Editing a minibinder against DNA polymerase III subunit beta

The target is DNA polymerase III subunit beta from the Patescibacteria group, possibly just one domain of it: MTKINQTIKNLKKYNPEKIILFGSYAWGKPTEDSDIDILIIKKTKKNPYKRIPEARKYLHGINHAFDILVMNPEEVKKRLILGDSFIEEIIKKGRILYGSAK

The starting minibinder has 65 residues: MTLDEFVRERFEDLVRALAPARSTRVKRFYGEQFLEWLDEQGGDSPLARAIRRAVEAYLEALEAQ

Predicted structure:
């Protein structure tokens, strides 16, 4: 079972709307030392910084380094309206691992 | 809970979130998101100003790497 497939399986238990892979694993040339970079879109009212340890719990069993963003849909929309180049790059070039394209 | 207590709690949450973060872009995103919240909701107390300076210094240090 690949680490990406296990990641999807585990993170689905967090009940996200969407899981998007970004960075070298999505559009670059990853090495063994490359982090797995993931944007999780989840409907939640929690402050952003409490979401991250919640999501990270689901990854503890996977022996790999992760960088995680957890955003709610309104935050994503706000960043796209503001022209945030980092979020635009993730949405435009990222690989949707789970969730509707709607 | 006072506004200062709320600001301190959220700053502590930021620090915990940044501890395992690895990429500069992810770290910058969290720091910038915090400053945006602080400007909109954190008020202008001495504590809020000190926290703003600390996060700004962190982001400047990231730029220097």
């Amino acid at each position: 079972m690949t680490k990406i497939n296990q990641t999807i399986k585990n993170l689905k238990k967090y009940n996200p709307e969407k899981i998007i892979l970004f960075g070298s694993y999505a559009w670059g040339k990853p090495t063994e030392d490359s982090d797995i970079d993931i944007l999780i879109i989840k409907k939640t009212k929690k402050n952003p910084y409490k979401r991250i340890p919640e999501a990270r719990k689901y990854l503890h069993g996977i022996n790999h380094a992760f960088d995680i963003l957890v955003m709610n849909p309104e935050e994503v929309k706000k960043r796209l309206i503001l022209g945030d180049s980092f979020i635009e790059e993730i949405i435009k070039k990222g690989r949707i691992l789970y969730g509707s394209a709607k | 809970m006072t506004l200062d207590e709320f600001v301190r709690e959220r700053f502590e949450d930021l620090v915990r979130a940044l501890a395992p973060a690895r990429s500069t872009r992810v770290k910058r995103f969290y720091g910038e998101q915090f400053l945006e919240w602080l400007d909109e909701q954190g008020g202008d107390s001495p504590l809020a100003r000190a926290i703003r300076r600390a996060v700004e210094a962190y982001l400047e240090a990231l730029e220097a790497q």

The binder's first helix lies against target Asn47, Tyr49 and Lys50, and the following loop makes backbone hydrogen bonds to target Asp67. Its second helix also meets target Tyr49, covers a hydrophobic surface including target Ile52, Leu69 and Phe86, and forms salt bridges with target Lys78, Arg79 and Glu89.

All structures and binding effects here are computed, so experiments might show something different. Each step edits the running best, initially the starting design. Residues belong to the binder unless marked as the target's.

Step 1 makes Pro20→Ala and Arg22→Ser, and is predicted to be harmless but no gain, so the starting design stays. In the loop, alanine only grazes target Arg56, where proline rested. Serine replaces the salt bridge to target Asp35 with a hydrogen bond and keeps the backbone bond to target Asp67, which may be what matters most here.

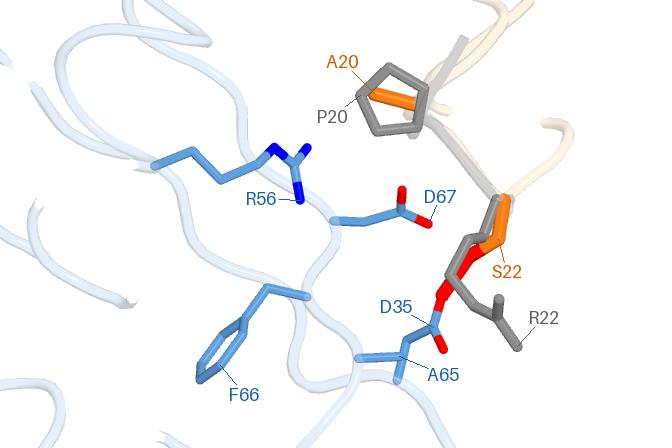
Arg22→Ser and Pro20→Ala near target Asp35, Arg56 and Asp67, with old side chains gray, new ones orange and target residues blue. In every panel, a dashed line is a polar contact in that particular model; the discussion ignores those that don't recur across predictions.

Step 2 combines Asp13→Ile, Leu14→Ala and Ala17→Gly, and the modelled interface deteriorates sharply. These first-helix positions all lose their hold on target Tyr49, and Asp13's bonds to target Asn47 and Lys50 disappear. The binder shifts, bringing Phe11, Val15 and Leu18 against that tyrosine, apparently a poor substitute.

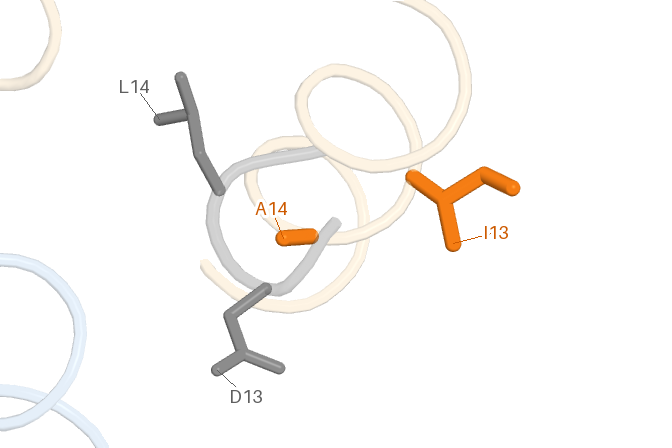
Asp13→Ile and Leu14→Ala, with the old binder superimposed on the new pose.

Step 3, Ala17→Tyr with Gln33→Tyr, is expected to hurt badly. Tyr17 keeps target Tyr49 and reaches target Ile52 and Pro53, while Tyr33 keeps target Pro48 and adds a hydrogen bond to target Glu75. Pro20 leaves target Arg56, but the contacts do not explain so large a setback.

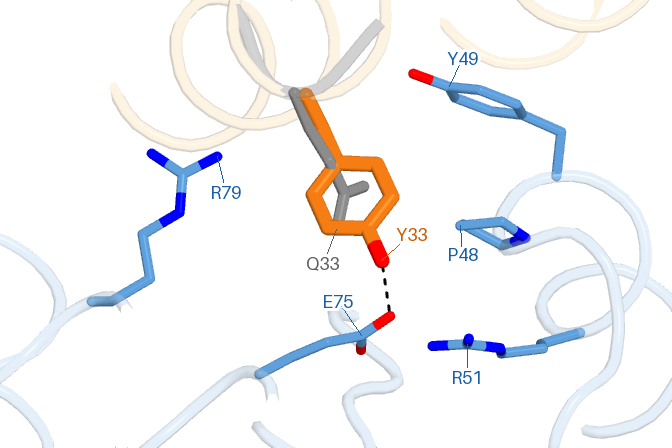
Gln33→Tyr beside target Pro48, Tyr49 and Glu75.

In step 4, Phe29→Lys, Glu36→Asn and Glu40→Ala are predicted to destabilize the complex severely. Phe29 sat among target Leu69, Met71, Arg79, Phe86 and Ile87, and the glutamates paired with the target's Lys78 and Arg79 patch. The variant cannot be placed reliably. Removing acids while adding a lysine plausibly spoils the charge match.

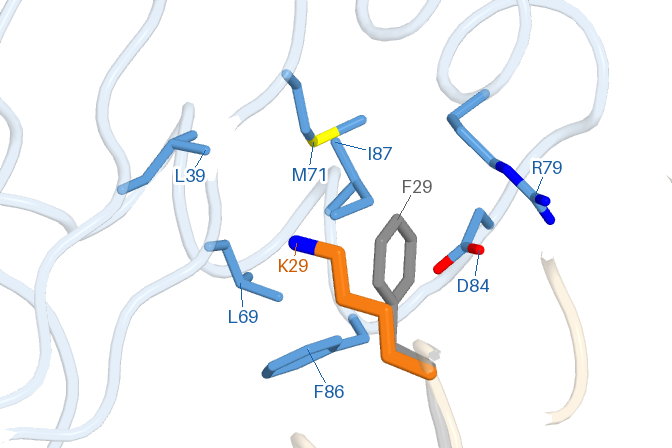
Phe29→Lys overlaid on the earlier pose, among target Leu69, Met71, Arg79 and Phe86.

Step 5 brings Leu14→Lys, Ser23→Gln and Glu36→Thr, and the predicted effect is strongly negative. The original residues touched target Tyr49, Asp67 and the basic patch, respectively. No trustworthy binding arrangement emerges, and with separate parts of the interface altered together, no single edit can be blamed.

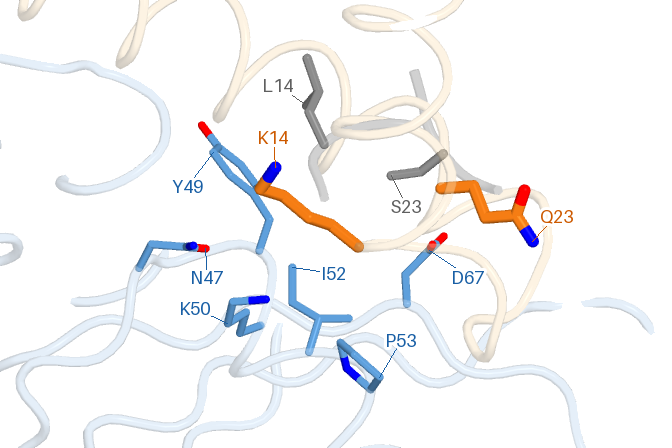
Leu14→Lys and Ser23→Gln overlaid on the earlier pose, with target Tyr49 and Asp67.

With Asp13→Trp, Arg22→Gln and Phe34→Val, step 6 is predicted to be very harmful. Trp13 still meets target Tyr49 but cannot form a salt bridge with target Lys50. Gln22 trades target Asp35 and Asp67 for the backbone of target Ile68. Val34, Leu14 and Ala17 all lose target Tyr49, suggesting that the packing around this ring has loosened.

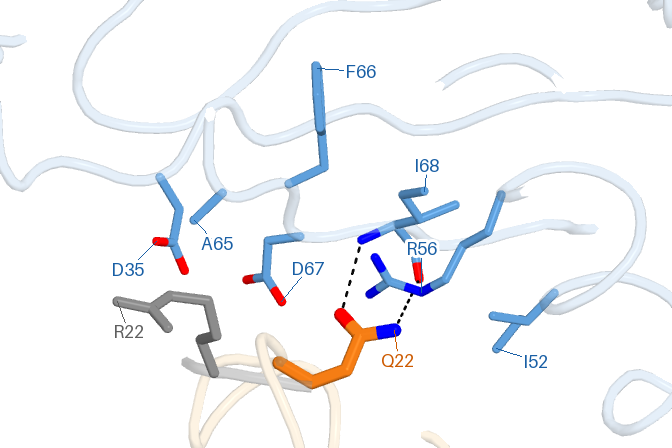
Arg22→Gln with target Asp35, Asp67 and Ile68.

Step 7 pairs Arg10→Gln with Tyr30→His and is expected to hurt greatly. Gln10 only brushes target Asn47 and Tyr49, which arginine lay against. His30 keeps the backbone bond to target Tyr49, but loses tyrosine's packing on target Tyr49, Ile52 and Leu69 and its hydrogen bond to target Ile68. A smaller, more polar ring probably suits this greasy surface poorly.

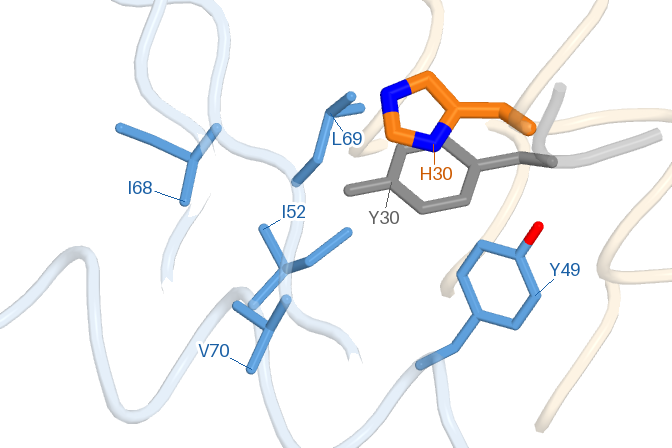
Tyr30→His facing target Tyr49, Ile52, Ile68 and Leu69.

Step 8 makes Arg10→Ile and Phe34→Val, with a strongly negative predicted effect. Both new side chains still touch target Tyr49, but position 10 loses target Asn47, and Asp13 loses its hydrogen bond there and its packing on target Lys50. The shorter, branched residues may seat the first helix differently.

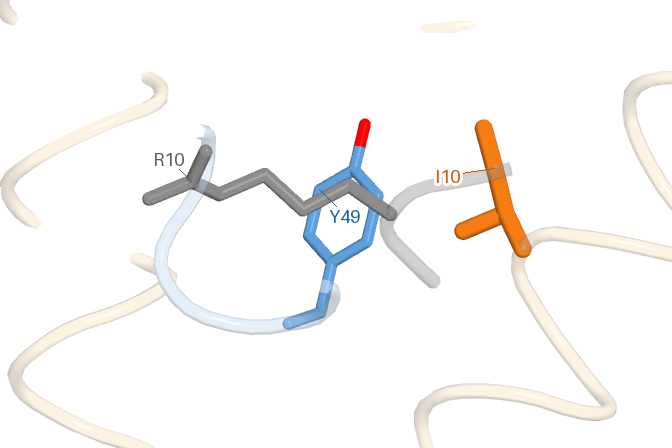
Arg10→Ile beside target Tyr49, with the old binder superimposed on the new pose.

After Glu9→Lys and Ala17→Glu in step 9, the modelled interface deteriorates badly. Glu9 lay at the edge of target Lys50 and Ala17 against target Tyr49, whereas neither replacement holds a contact. The binder moves, and Arg10 and Asp13 leave target Asn47. Glutamate may fit poorly in alanine's space, though the charge reversal could also contribute.

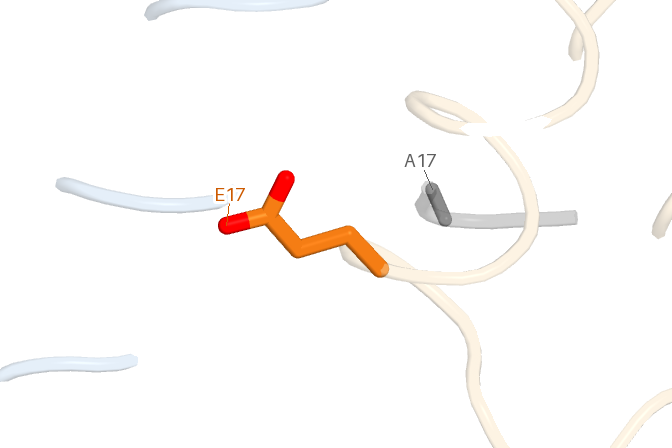
Ala17→Glu, with the old binder superimposed on the new pose.

Step 10 introduces Leu14→Ile, Ala21→Pro and Tyr30→Ala, which are predicted to destabilize the complex greatly. The variant's placement is too uncertain to read contacts from. Alanine is presumably too short to replace tyrosine against target Ile52 and Leu69, but proline could also distort the loop near target Asp67, and isoleucine alters the shape offered to target Tyr49.

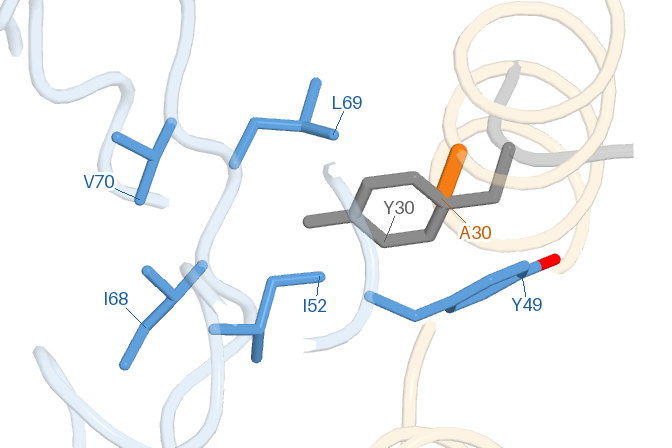
Tyr30→Ala with target Tyr49, Ile52 and Leu69.

Step 11 tries Leu14→Ile, Phe34→Leu and Glu40→Asp, together predicted to be very harmful. Ile14 stays on target Tyr49, but Leu34 retains only the backbone bond to it, without phenylalanine's packing. The shorter Asp40 loses target Lys78, as does Glu36. Even conservative edits seem costly where shape and reach matter.

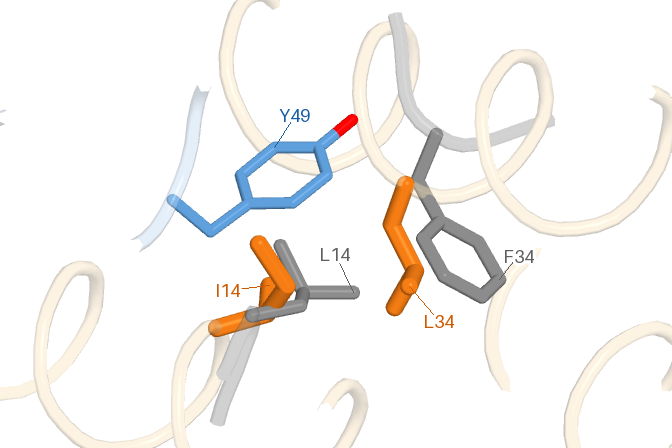
Phe34→Leu and Leu14→Ile around target Tyr49.

Step 12, with Arg10→Gln, Tyr30→Leu and Gln33→Met, is expected to hurt, though less severely. Leu30 preserves tyrosine's hydrophobic contacts but not its bond to target Ile68. Gln10 swaps packing for a hydrogen bond to target Asn47, Met33 leaves target Pro48, and Glu36 loses target Lys78. Any of these could matter, and the starting design remains the running best.

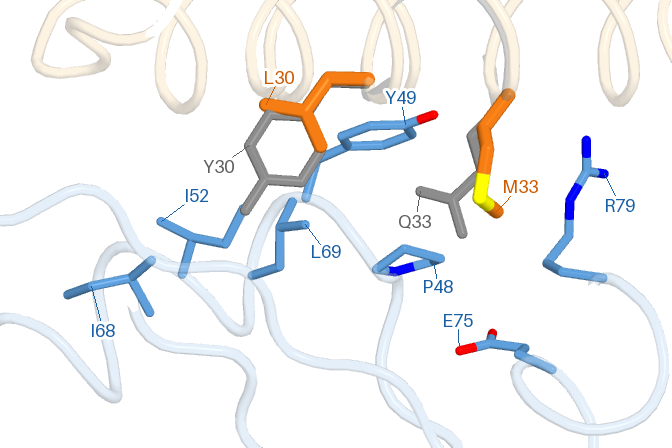
Tyr30→Leu and Gln33→Met near target Pro48, Tyr49, Ile52 and Leu69.

Step 13 pairs Ser23→Asn with Tyr30→Met, and the modelled interface improves, making this the running best. Asn23 keeps the backbone bond to target Asp67, packs against that residue and adds a hydrogen bond to target Asp37. Flexible Met30 covers target Tyr49, Ile52 and Leu69 as tyrosine did, so the lost bond to target Ile68 appears dispensable. Val26 moves from target Asp67 to Leu69. The credit cannot be divided between the edits.

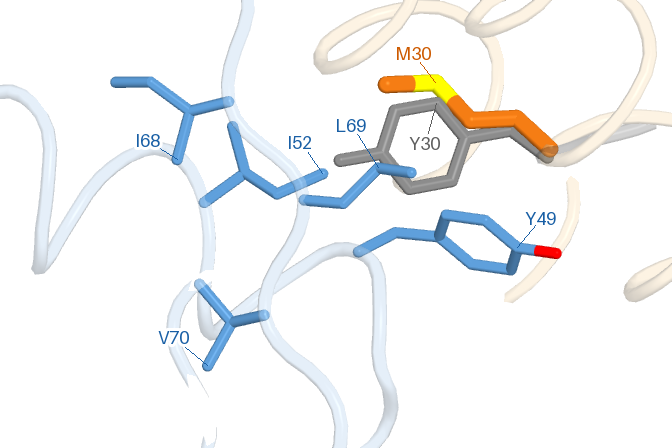
Tyr30→Met facing target Tyr49, Ile52 and Leu69.

For step 14, Asn23→Phe and Glu36→Tyr, the predicted effect is strongly negative. Phe23 gains packing on target Phe22 but gives up the hydrogen bond to target Asp37. Tyr36 lies against target Arg79 and Leu82 instead of forming salt bridges. Aromatic contact seems a poor exchange for polar pairing at one or both sites.

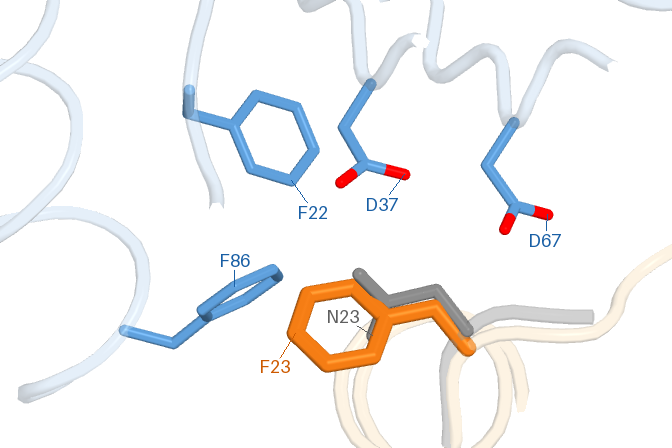
Asn23→Phe near target Phe22, Asp37 and Asp67.

Step 15 makes Gln33→Met, Gly43→Ala and Ala57→Asp, which are expected neither to help nor to hurt and are not kept. Met33 retains target Pro48 and adds target Tyr49, to no evident benefit. Positions 43, in a loop, and 57, in the third helix, make no lasting target contact before or after.

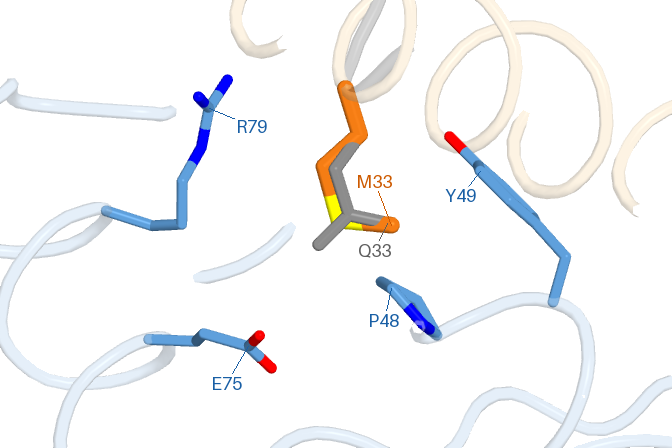
Gln33→Met beside target Pro48 and Tyr49.

In step 16, Arg25→Met and Phe29→Asp are predicted to be harmless, leaving the running best unchanged. Met25 stays on target Phe86 without the salt bridge to target Glu89. Asp29 sheds much of phenylalanine's packing and sits near the like-charged target Asp84, but pairs with target Arg79. That bridge may compensate, which would fit the poor result with lysine here in step 4.

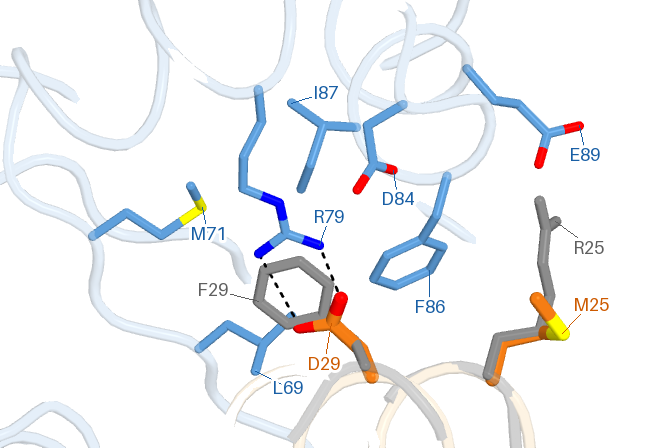
Phe29→Asp and Arg25→Met with target Arg79, Asp84, Phe86 and Glu89.

Step 17 combines Arg28→Glu, Glu32→Arg and Gln33→Met, is predicted to stabilize the complex, and becomes the running best. Glu32 faced a like charge in target Asp84, whereas Arg32 forms a salt bridge with it, despite nearby target Arg79. Position 33 moves from target Pro48 to Arg79, and position 28 stays off the target. The new charge pairing is a plausible cause, since Met33 accompanied no gain earlier, but it is never tested alone.

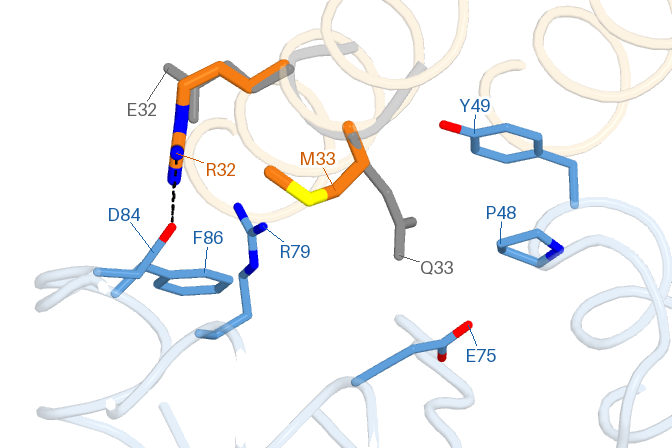
Gln33→Met and Glu32→Arg near target Pro48, Arg79 and Asp84.

Step 18 tries Pro20→Ala and Gln41→Glu, and the predicted effect is neutral, so neither is carried forward. Alanine again loosens the contact with target Arg56, and Met30 slips off target Ile52, apparently at little cost. Position 41 has no persistent partner in either form.

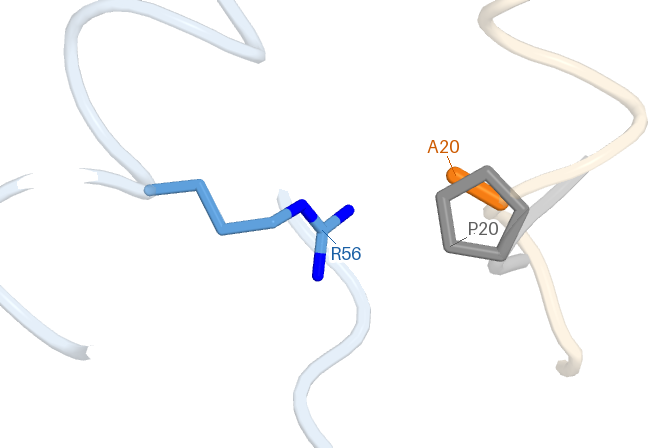
Pro20→Ala beside target Arg56.

Step 19 makes Pro20→Ala, Arg22→Ser and Ala57→Asp, and the modelled interface holds level, so the running best stands. Ser22 replaces arginine's packing and salt bridge with hydrogen bonds to target Asp35 and Asp67, keeping the backbone bond. Ala20 only skims target Arg56, Met30 again loses target Ile52, and Asp57 remains outside the interface. As in step 1, these loop side chains look replaceable.

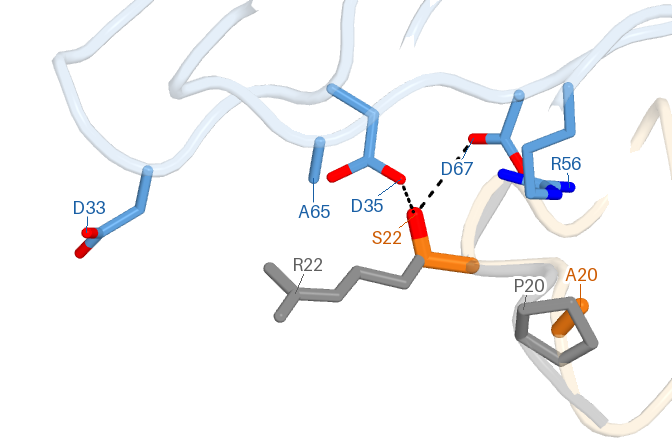
Arg22→Ser and Pro20→Ala with target Asp35, Arg56 and Asp67.

The overall best is the design from step 17: MTLDEFVRERFEDLVRALAPARNTRVKEFMGRMFLEWLDEQGGDSPLARAIRRAVEAYLEALEAQ

It carries Ser23→Asn, Arg28→Glu, Tyr30→Met, Glu32→Arg and Gln33→Met. Its interface is modelled with confidence, and the combined predicted effect relative to the start is strongly positive.

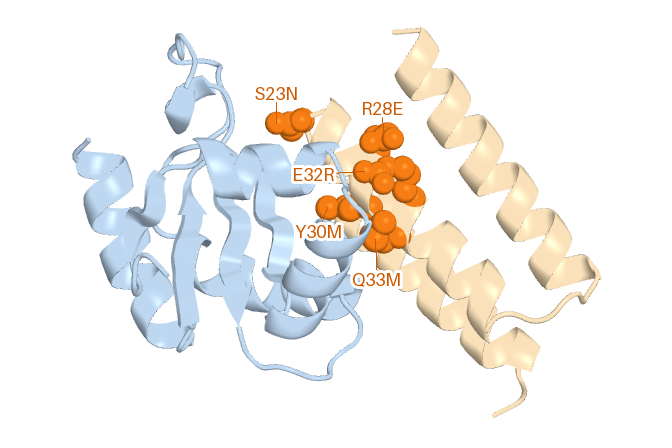
The final complex, with the target pale blue, the binder pale orange and side chains that differ from the start as orange spheres.

The predictions favor a binder that surrounds target Tyr49 with Arg10, Asp13, Leu14, a small Ala17 and an aromatic Phe34, with Asp13 also bonding to target Asn47 and Lys50. At position 30 they favor a hydrophobic side chain long enough to cover target Leu69. Methionine does best there, alongside Asn23 reaching target Asp37 from a loop held by backbone bonds to target Asp67. Along the second helix they favor complementary charges: Glu36 and Glu40 at the target's Lys78 and Arg79 patch, and Arg32 at target Asp84. Positions 20, 22 and 25 allow some freedom, and position 29 accepts either phenylalanine or an aspartate paired with target Arg79.

Because the edits come in groups, the warnings are inferences. The predictions argue against reshaping the residues around target Tyr49 in the first helix, shrinking Phe34, putting a small or polar residue at position 30, and replacing the glutamates that face the basic patch, even when the replacement adds packing.